The target was the PRD/PTS system IIA 2 domain protein from Mycetocola reblochoni.

Target sequence: MAQLRQRLPRELFVPGFVAADRTEAIRSLGSLLIQHGIVDDGYVASAIERERLSSTLFAEGLAVPHAMGLTARRTALAVAVSPDGVRWGDDRARLVVFLAISPTDREQFQSLFDRLVELFADPTSLGRVVRSGTDYDAFLSQIEDLFDA

Starting minibinder sequence: MDEDLTEEEKEEKKAYRKRREKLAKKLEKKVRKILKKYKPKSKREAIRILARKLSEESEYTPDNMDLNLKVILKVIR

Computed backbone of the complex, before any changes:
Amino acid sequence: MAQLRQRLPRELFVPGFVAADRTEAIRSLGSLLIQHGIVDDGYVASAIERERLSSTLFAEGLAVPHAMGLTARRTALAVAVSPDGVRWGDDRARLVVFLAISPTDREQFQSLFDRLVELFADPTSLGRVVRSGTDYDAFLSQIEDLFDA
Amino acid sequence: MDEDLTEEEKEEKKAYRKRREKLAKKLEKKVRKILKKYKPKSKREAIRILARKLSEESEYTPDNMDLNLKVILKVIR
Repeated sequence: MAQLRQRLPRELFVPGFVAADRTEAIRSLGSLLIQHGIVDDGYVASAIERERLSSTLFAEGLAVPHAMGLTARRTALAVAVSPDGVRWGDDRARLVVFLAISPTDREQFQSLFDRLVELFADPTSLGRVVRSGTDYDAFLSQIEDLFDA
Repeated sequence: MDEDLTEEEKEEKKAYRKRREKLAKKLEKKVRKILKKYKPKSKREAIRILARKLSEESEYTPDNMDLNLKVILKVIR
């Protein structure tokens, strides 16, 4: 759990997110990551291309956009919660987790990523996390509670 | 959006999808083998074991960051 707070600091969490489609969502979260020195423009452009090649939409309502390479300056998550959903191809994403992955810590991150996807693969858990997503502290607390269940 | 792609970009997209299909077939076989060996008693236990075993046995790459878990979820749904 300490790793989750490290990889997803408050400034990278966006509640009440609205975007027209997945490209706009990726650009918006990518800009946030650029502002915090985590990635450059090339990473964001790569993530848009990666999404066009094959959708990163998981289970109902979760998308995990990421770049073709592991070229972030450090590993971090930018998370957007959109209760009404962002158009994601023919579906909608209520939770968008933009993965910024650095080669220096990707192995440490893998176990956190697997736990998050395990949790989000359950529609009930995803729904609870989305509903708690009006506030950073509530969002993290909900995930921590689900990790301990 | 496909209408804006060059012929080279269309071929690149096709090649990428074909590579992912080959990887997905290999992963599915591995997933089924792991399930037969460990015989998890619940979906949650199955996901946990599969995620761990695939991470330990596979070289992680950007192309397959999401593929392991998509294949897991497909097999155990």

All structures and binding effects described here were inferred by computation, and none was observed experimentally.

## Mutant 1: K13Y+L69N

Predicted affinity following K13Y+L69N was essentially unchanged, and the starting design remained the running best. In binder helix 1, Y13 kept the contact with target L53 and added target R52. In helix 3, N69 still lay against target F58 and V117 but exchanged packing on F113 for a hydrogen bond to D114. Elsewhere, binder R17 and R20 gained hydrogen bonds while Y16 lost its contacts with target R50 and S54, so gains and losses may have cancelled.

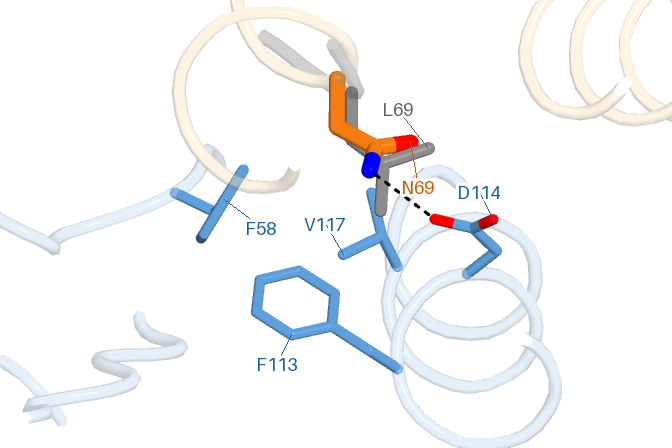
Binder replacement L69N beside target F58, F113, D114 and V117, with the old side chain in gray, the new one in orange and target residues in blue. The close-ups each come from a single predicted structure, whose polar contacts are dashed; the discussion ignores those that don't recur across predictions.

## Mutant 2: Y16R+P62L+K70R

The Y16R+P62L+K70R mutant, set against the running best, was predicted to be a far weaker binder and was dropped. Binder Y16 had hydrogen-bonded to target R50, binder P62 had rested on target G69 and L70, and binder K70 had bonded to the backbone of target S55. An arginine at position 16 might be repelled by target R50, but the mutant could not be placed reliably on the target, leaving the cause uncertain.

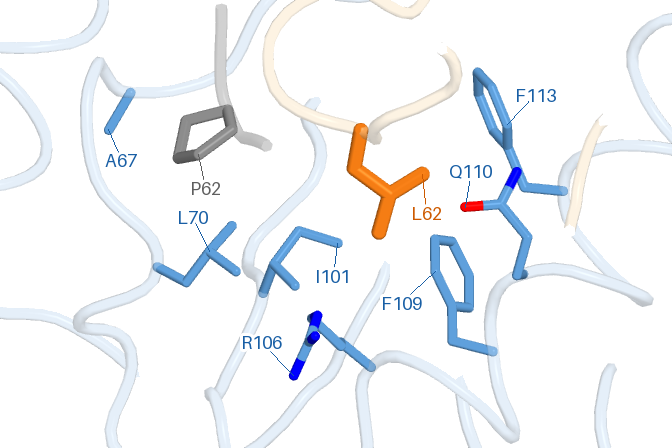
P62L near target L70, I101, F109 and F113, with the mutant laid onto the earlier design's pose.

## Mutant 3: R44P+L73K

With R44P+L73K, the modelled interaction was severely undermined, and neither replacement was kept. In helix 2, binder R44 had formed a salt bridge with target E118 and a hydrogen bond to the backbone of target A149, while binder L73 had covered target A121. No dependable binding geometry emerged. Proline cannot make arginine's polar contacts, and lysine would bring charge to a nonpolar site, so either could have contributed.

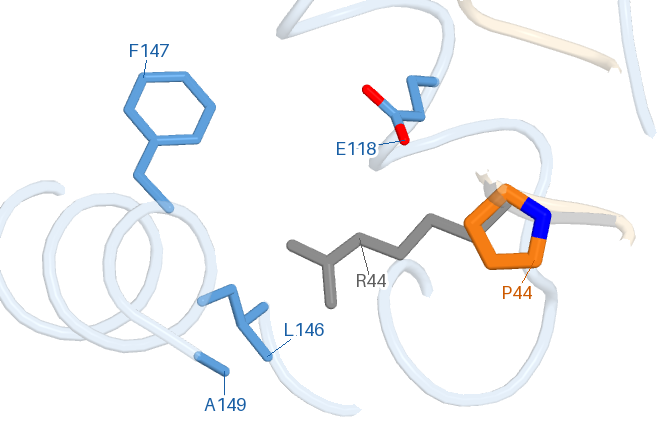
R44P with target E118, L146, F147 and A149.

## Mutant 4: L5F+A51E

Computed affinity following L5F+A51E turned out lower, so the running best stood. Binder loop position 5 lay against target R52 as either leucine or phenylalanine. In helix 2, A51 had only grazed target D114, whereas E51 pressed against it and hydrogen-bonded to target Q110. Repulsion between the two carboxylates plausibly outweighed the new bond.

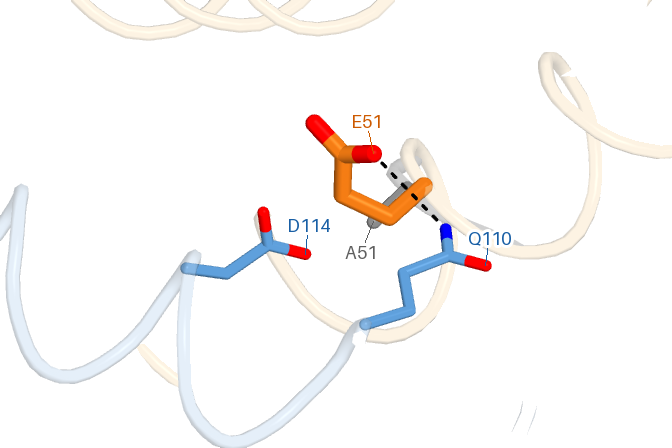
A51E beside target Q110 and D114, with the old binder laid onto the new pose.

## Mutant 5: K13F+A51N

The K13F+A51N mutant was a weaker predicted binder than the running best and was set aside. Binder F13 touched target L53 as the lysine had, and binder N51 hydrogen-bonded to target D114. Binder Y16 lost its packing on target R50, although an unfavorable approach of binder E12 to target E49 also disappeared. These contacts did not clearly explain the decline, and charge repulsion could not apply to the neutral N51.

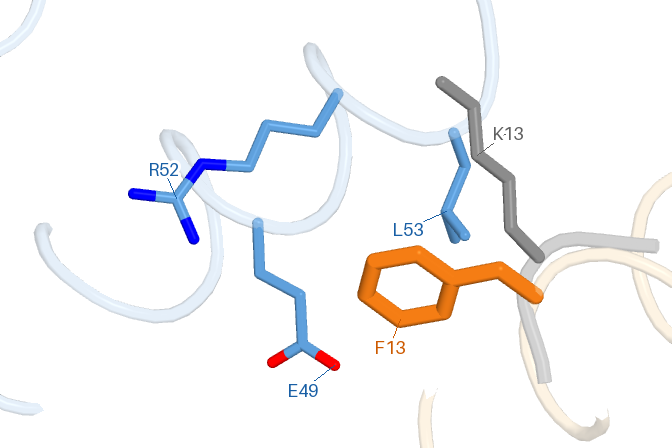
K13F with target E49, R52 and L53.

## Mutant 6: M1Y+D63W+L73W

With M1Y+D63W+L73W, the predicted strength of the interaction was largely undisturbed, and the starting design was retained. Binder position 1 remained peripheral. In helix 3, D63 had only brushed the target, whereas W63 lay against target L70, I101, R106, F109, Q110 and F113. Binder W73 kept target A121, bonded to its backbone and reached target F58, E60 and P123. However, the binder shifted and its R44 lost the salt bridge to target E118, which may have offset the added packing.

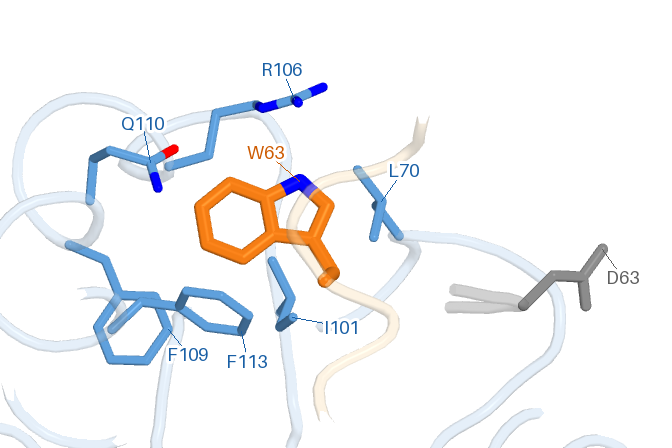
D63W among target L70, I101, F109 and F113, with the old binder laid onto the new pose.

## Mutant 7: Y60V+M65I

Predicted affinity following Y60V+M65I turned out about the same, and the pair was not carried forward. In the binder loop before helix 3, V60 kept target Q110 but traded R106 for F109. Binder I65 added target H66 and L99 to the methionine's contacts with I101 and F113. The branched side chains seemed to fit this largely nonpolar surface, but binder L69 lost target F113 and binder R44 lost its salt bridge.

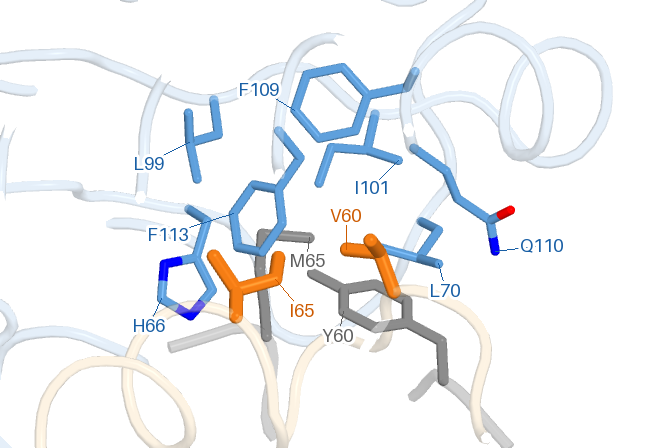
Y60V+M65I with target H66, L99, I101, F109, Q110 and F113.

## Mutant 8: R20L+P62L

Set against the running best, the R20L+P62L mutant was computed to bind more weakly and was rejected. Binder L20 removed a positive charge near target R50 but made little contact of its own. Early in helix 3, L62 lay on target I101, R106, F109 and F113 instead of G69 and L70. Binder Y60 lost target Q110 and binder L69 lost target F113, suggesting that the leucine was accommodated at its neighbors' expense.

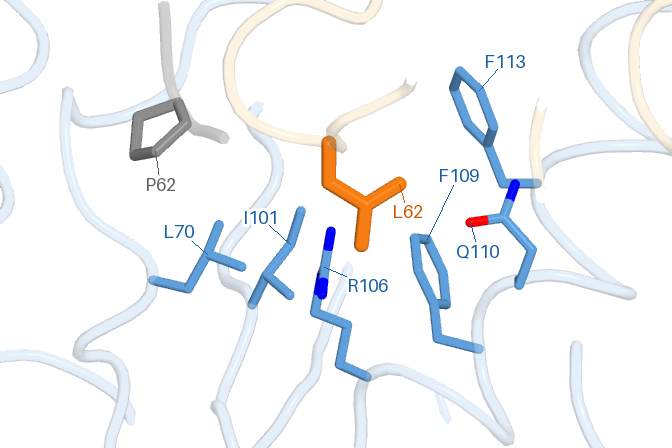
P62L near target I101, R106, F109 and F113, with the old binder laid onto the new pose.

## Mutant 9: K13W+Y16V+R44H

Due to K13W+Y16V+R44H, the predicted interaction was greatly weakened, and the running best was unchanged. Binder K13 and Y16 had both rested on target L53, and binder R44 had paired with target E118. The modelled complex was too uncertain for new contacts to be assigned. As in mutants 2 and 3, replacement of binder Y16 or R44 accompanied a large decline, although neither was tested alone.

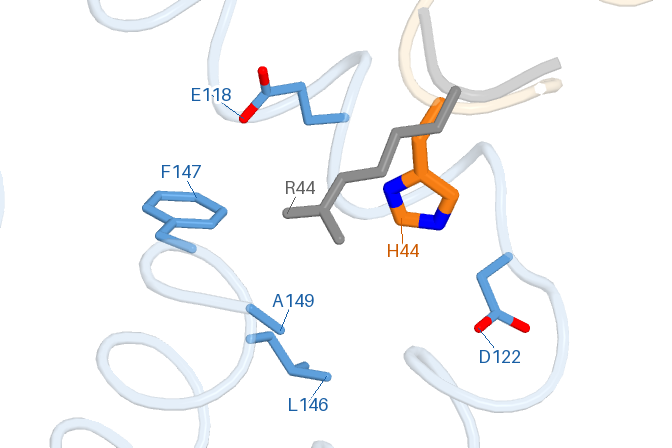
R44H with target E118, D122, F147 and A149.

## Mutant 10: E9Q+Y60L

Predicted affinity following E9Q+Y60L turned out higher, and this mutant became the running best. In helix 1, E9 had made no stable contact, whereas Q9 lay against target R52. Binder L60 preserved the tyrosine's contacts with target R106 and Q110 and also reached F109 and F113. Leucine suits such aromatic neighbors, but either replacement could have supplied the gain.

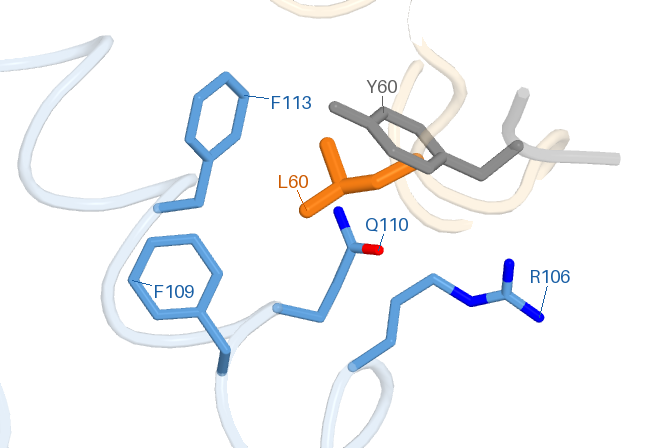
Y60L with target R106, F109, Q110 and F113.

## Mutant 11: S55F+E59V

The S55F+E59V mutant was a weaker modelled binder than the new running best and was discarded. In helix 2, S55 had hydrogen-bonded to target D114, and in the following loop E59 had formed a salt bridge with target R106. Binder F55 instead leaned on target R106, F109 and Q110, binder V59 found no stable partner, and the binder shifted. The new nonpolar contacts apparently did not compensate for the polar ones removed.

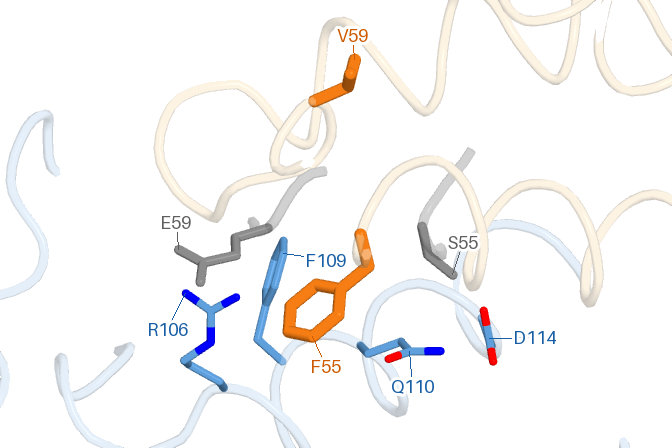
S55F+E59V with target R106, F109, Q110 and D114.

## Mutant 12: L50G+L60Y+M65V

Due to L50G+L60Y+M65V, the predicted interaction was reinforced, and all three replacements joined Q9 in the running best. Binder position 50, in helix 2, had no lasting target contact before or after. The restored Y60 kept target R106 and Q110 but gave up F109 and F113. Binder V65 touched target F113 in place of H66, L99 and I101, and binder L69 gained target D114. The contacts offered no clear explanation for the improvement.

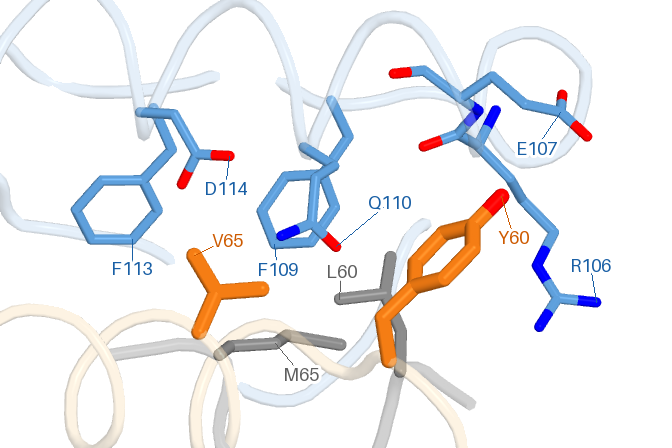
L60Y+M65V near target R106, F109, Q110 and F113, with the old binder laid onto the new pose.

## Mutant 13: R20E+P62L+L73D

Computed affinity following R20E+P62L+L73D was far lower, and mutant 12 remained the running best. Binder E20 hydrogen-bonded to target S54, and binder L62 exchanged target H66 and L70 for I101. Binder D73 lost the leucine's contact with target F58, consistent with a carboxylate being ill suited to a nonpolar patch. The disruption appeared widespread, as binder R17, Y60 and L69 lost contacts with target L53, R106 and F113, respectively.

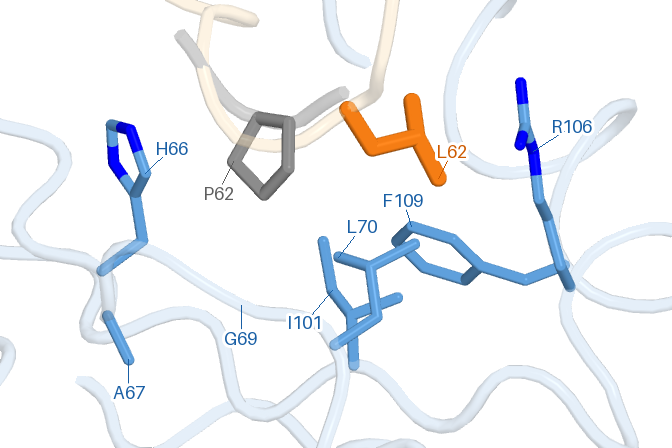
P62L with target H66, L70, I101 and F109.

## Mutant 14: P62L+D66E

The P62L+D66E mutant, set against the running best, was expected to bind more weakly and was not kept. Binder L62 retained target H66 and L70 and added L99 and I101. In the same helix, E66 preserved the salt bridge with target R50 and reached target T56 and F58. These added contacts did not account for the loss. Proline may have helped to define the start of helix 3, an inference consistent with every P62L mutant.

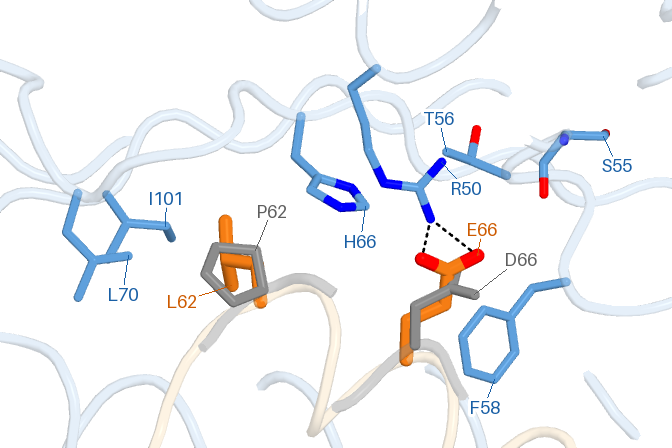
P62L+D66E with target R50, T56, F58, H66, L70 and I101.

## Mutant 15: I47W+Y60D

With I47W+Y60D, the modelled interaction was strengthened, and the mutant became the running best. In helix 2, I47 had touched only target E118, whereas W47 spread across target D114, V117 and E118 and hydrogen-bonded to the D114 backbone. The indole's broad face and NH donor plausibly suited this helical surface. Binder D60 gave up packing on target R106 but gained a hydrogen bond to target Q110. The two contributions could not be separated.

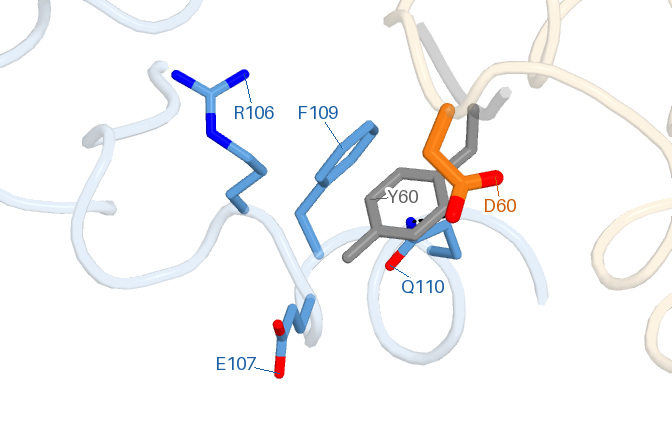
Y60D with target R106, E107, F109 and Q110.

## Mutant 16: R48P+V65L

Predicted affinity following R48P+V65L turned out much lower, so mutant 15 was retained. Binder R48 had formed a salt bridge with target E118, whereas P48 made no stable contact and, lacking a backbone NH, may have distorted helix 2 beside W47. Binder L65 kept target F113 but lost F109, and binder D60 lost its hydrogen bond to target Q110.

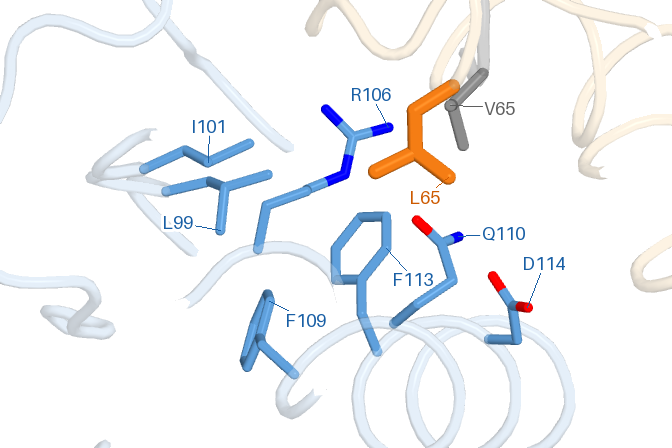
V65L with target L99, I101, F109 and F113.

## Mutant 17: D60E+D63Q

The D60E+D63Q mutant was predicted to be roughly equivalent to the running best and was not adopted. The longer binder E60 lost the hydrogen bond to target Q110 and only skimmed that surface. Binder Q63 stayed against target R50 and added M68, while binder K70 gained a bond to the backbone of target L57. These modest changes may have balanced.

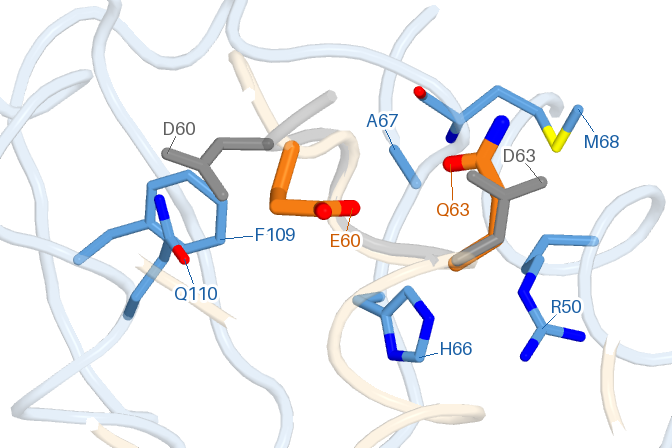
D60E+D63Q with target R50, M68, F109 and Q110.

## Final design

The best design overall was mutant 15, which differed from the start by E9Q+I47W+L50G+Y60D+M65V. It was predicted to bind far more strongly than the starting design, and its interface was modelled with confidence.

Final sequence: MDEDLTEEQKEEKKAYRKRREKLAKKLEKKVRKILKKYKPKSKREAWRIGARKLSEESEDTPDNVDLNLKVILKVIR

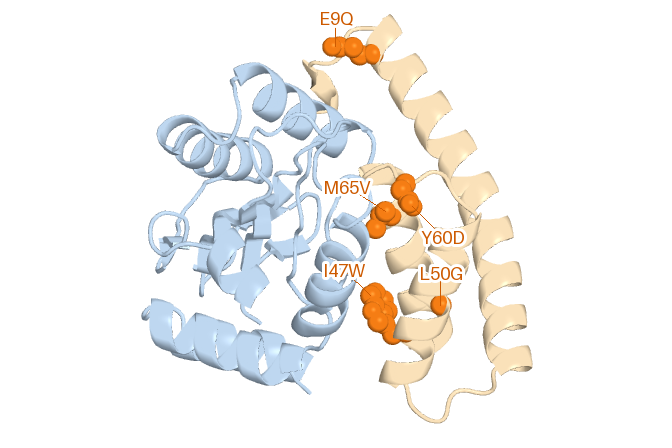
The whole final complex, with the target in pale blue, the binder in pale orange and side chains that differ from the start as orange spheres.

## What the predictions favored

The predictions favored a nonpolar face on binder helix 3, with P62, V65, L69 and L73 covering target F58, L70, I101, F109, F113, V117 and A121. Alongside it, acidic binder D66 paired with target R50, and binder K70 bonded to the backbone of target S55. Helix 2 was best served by tryptophan at 47 against target D114, V117 and E118, arginines at 44 and 48 opposite E118, and a small alanine at 51. In helix 1, K13, Y16 and R17 held target L53. Binder position 60 accepted varied chemistry, ending as an aspartate bonded to target Q110.

The predictions disfavored mutants with proline at binder position 44 or 48, leucine at 62, charge at 73, larger polar residues at 51, replacement of Y16 or R44, or nonpolar residues at both 55 and 59. Because replacements always came in groups, each preference remained an inference. Added bulk and extra contacts did not reliably raise predicted affinity.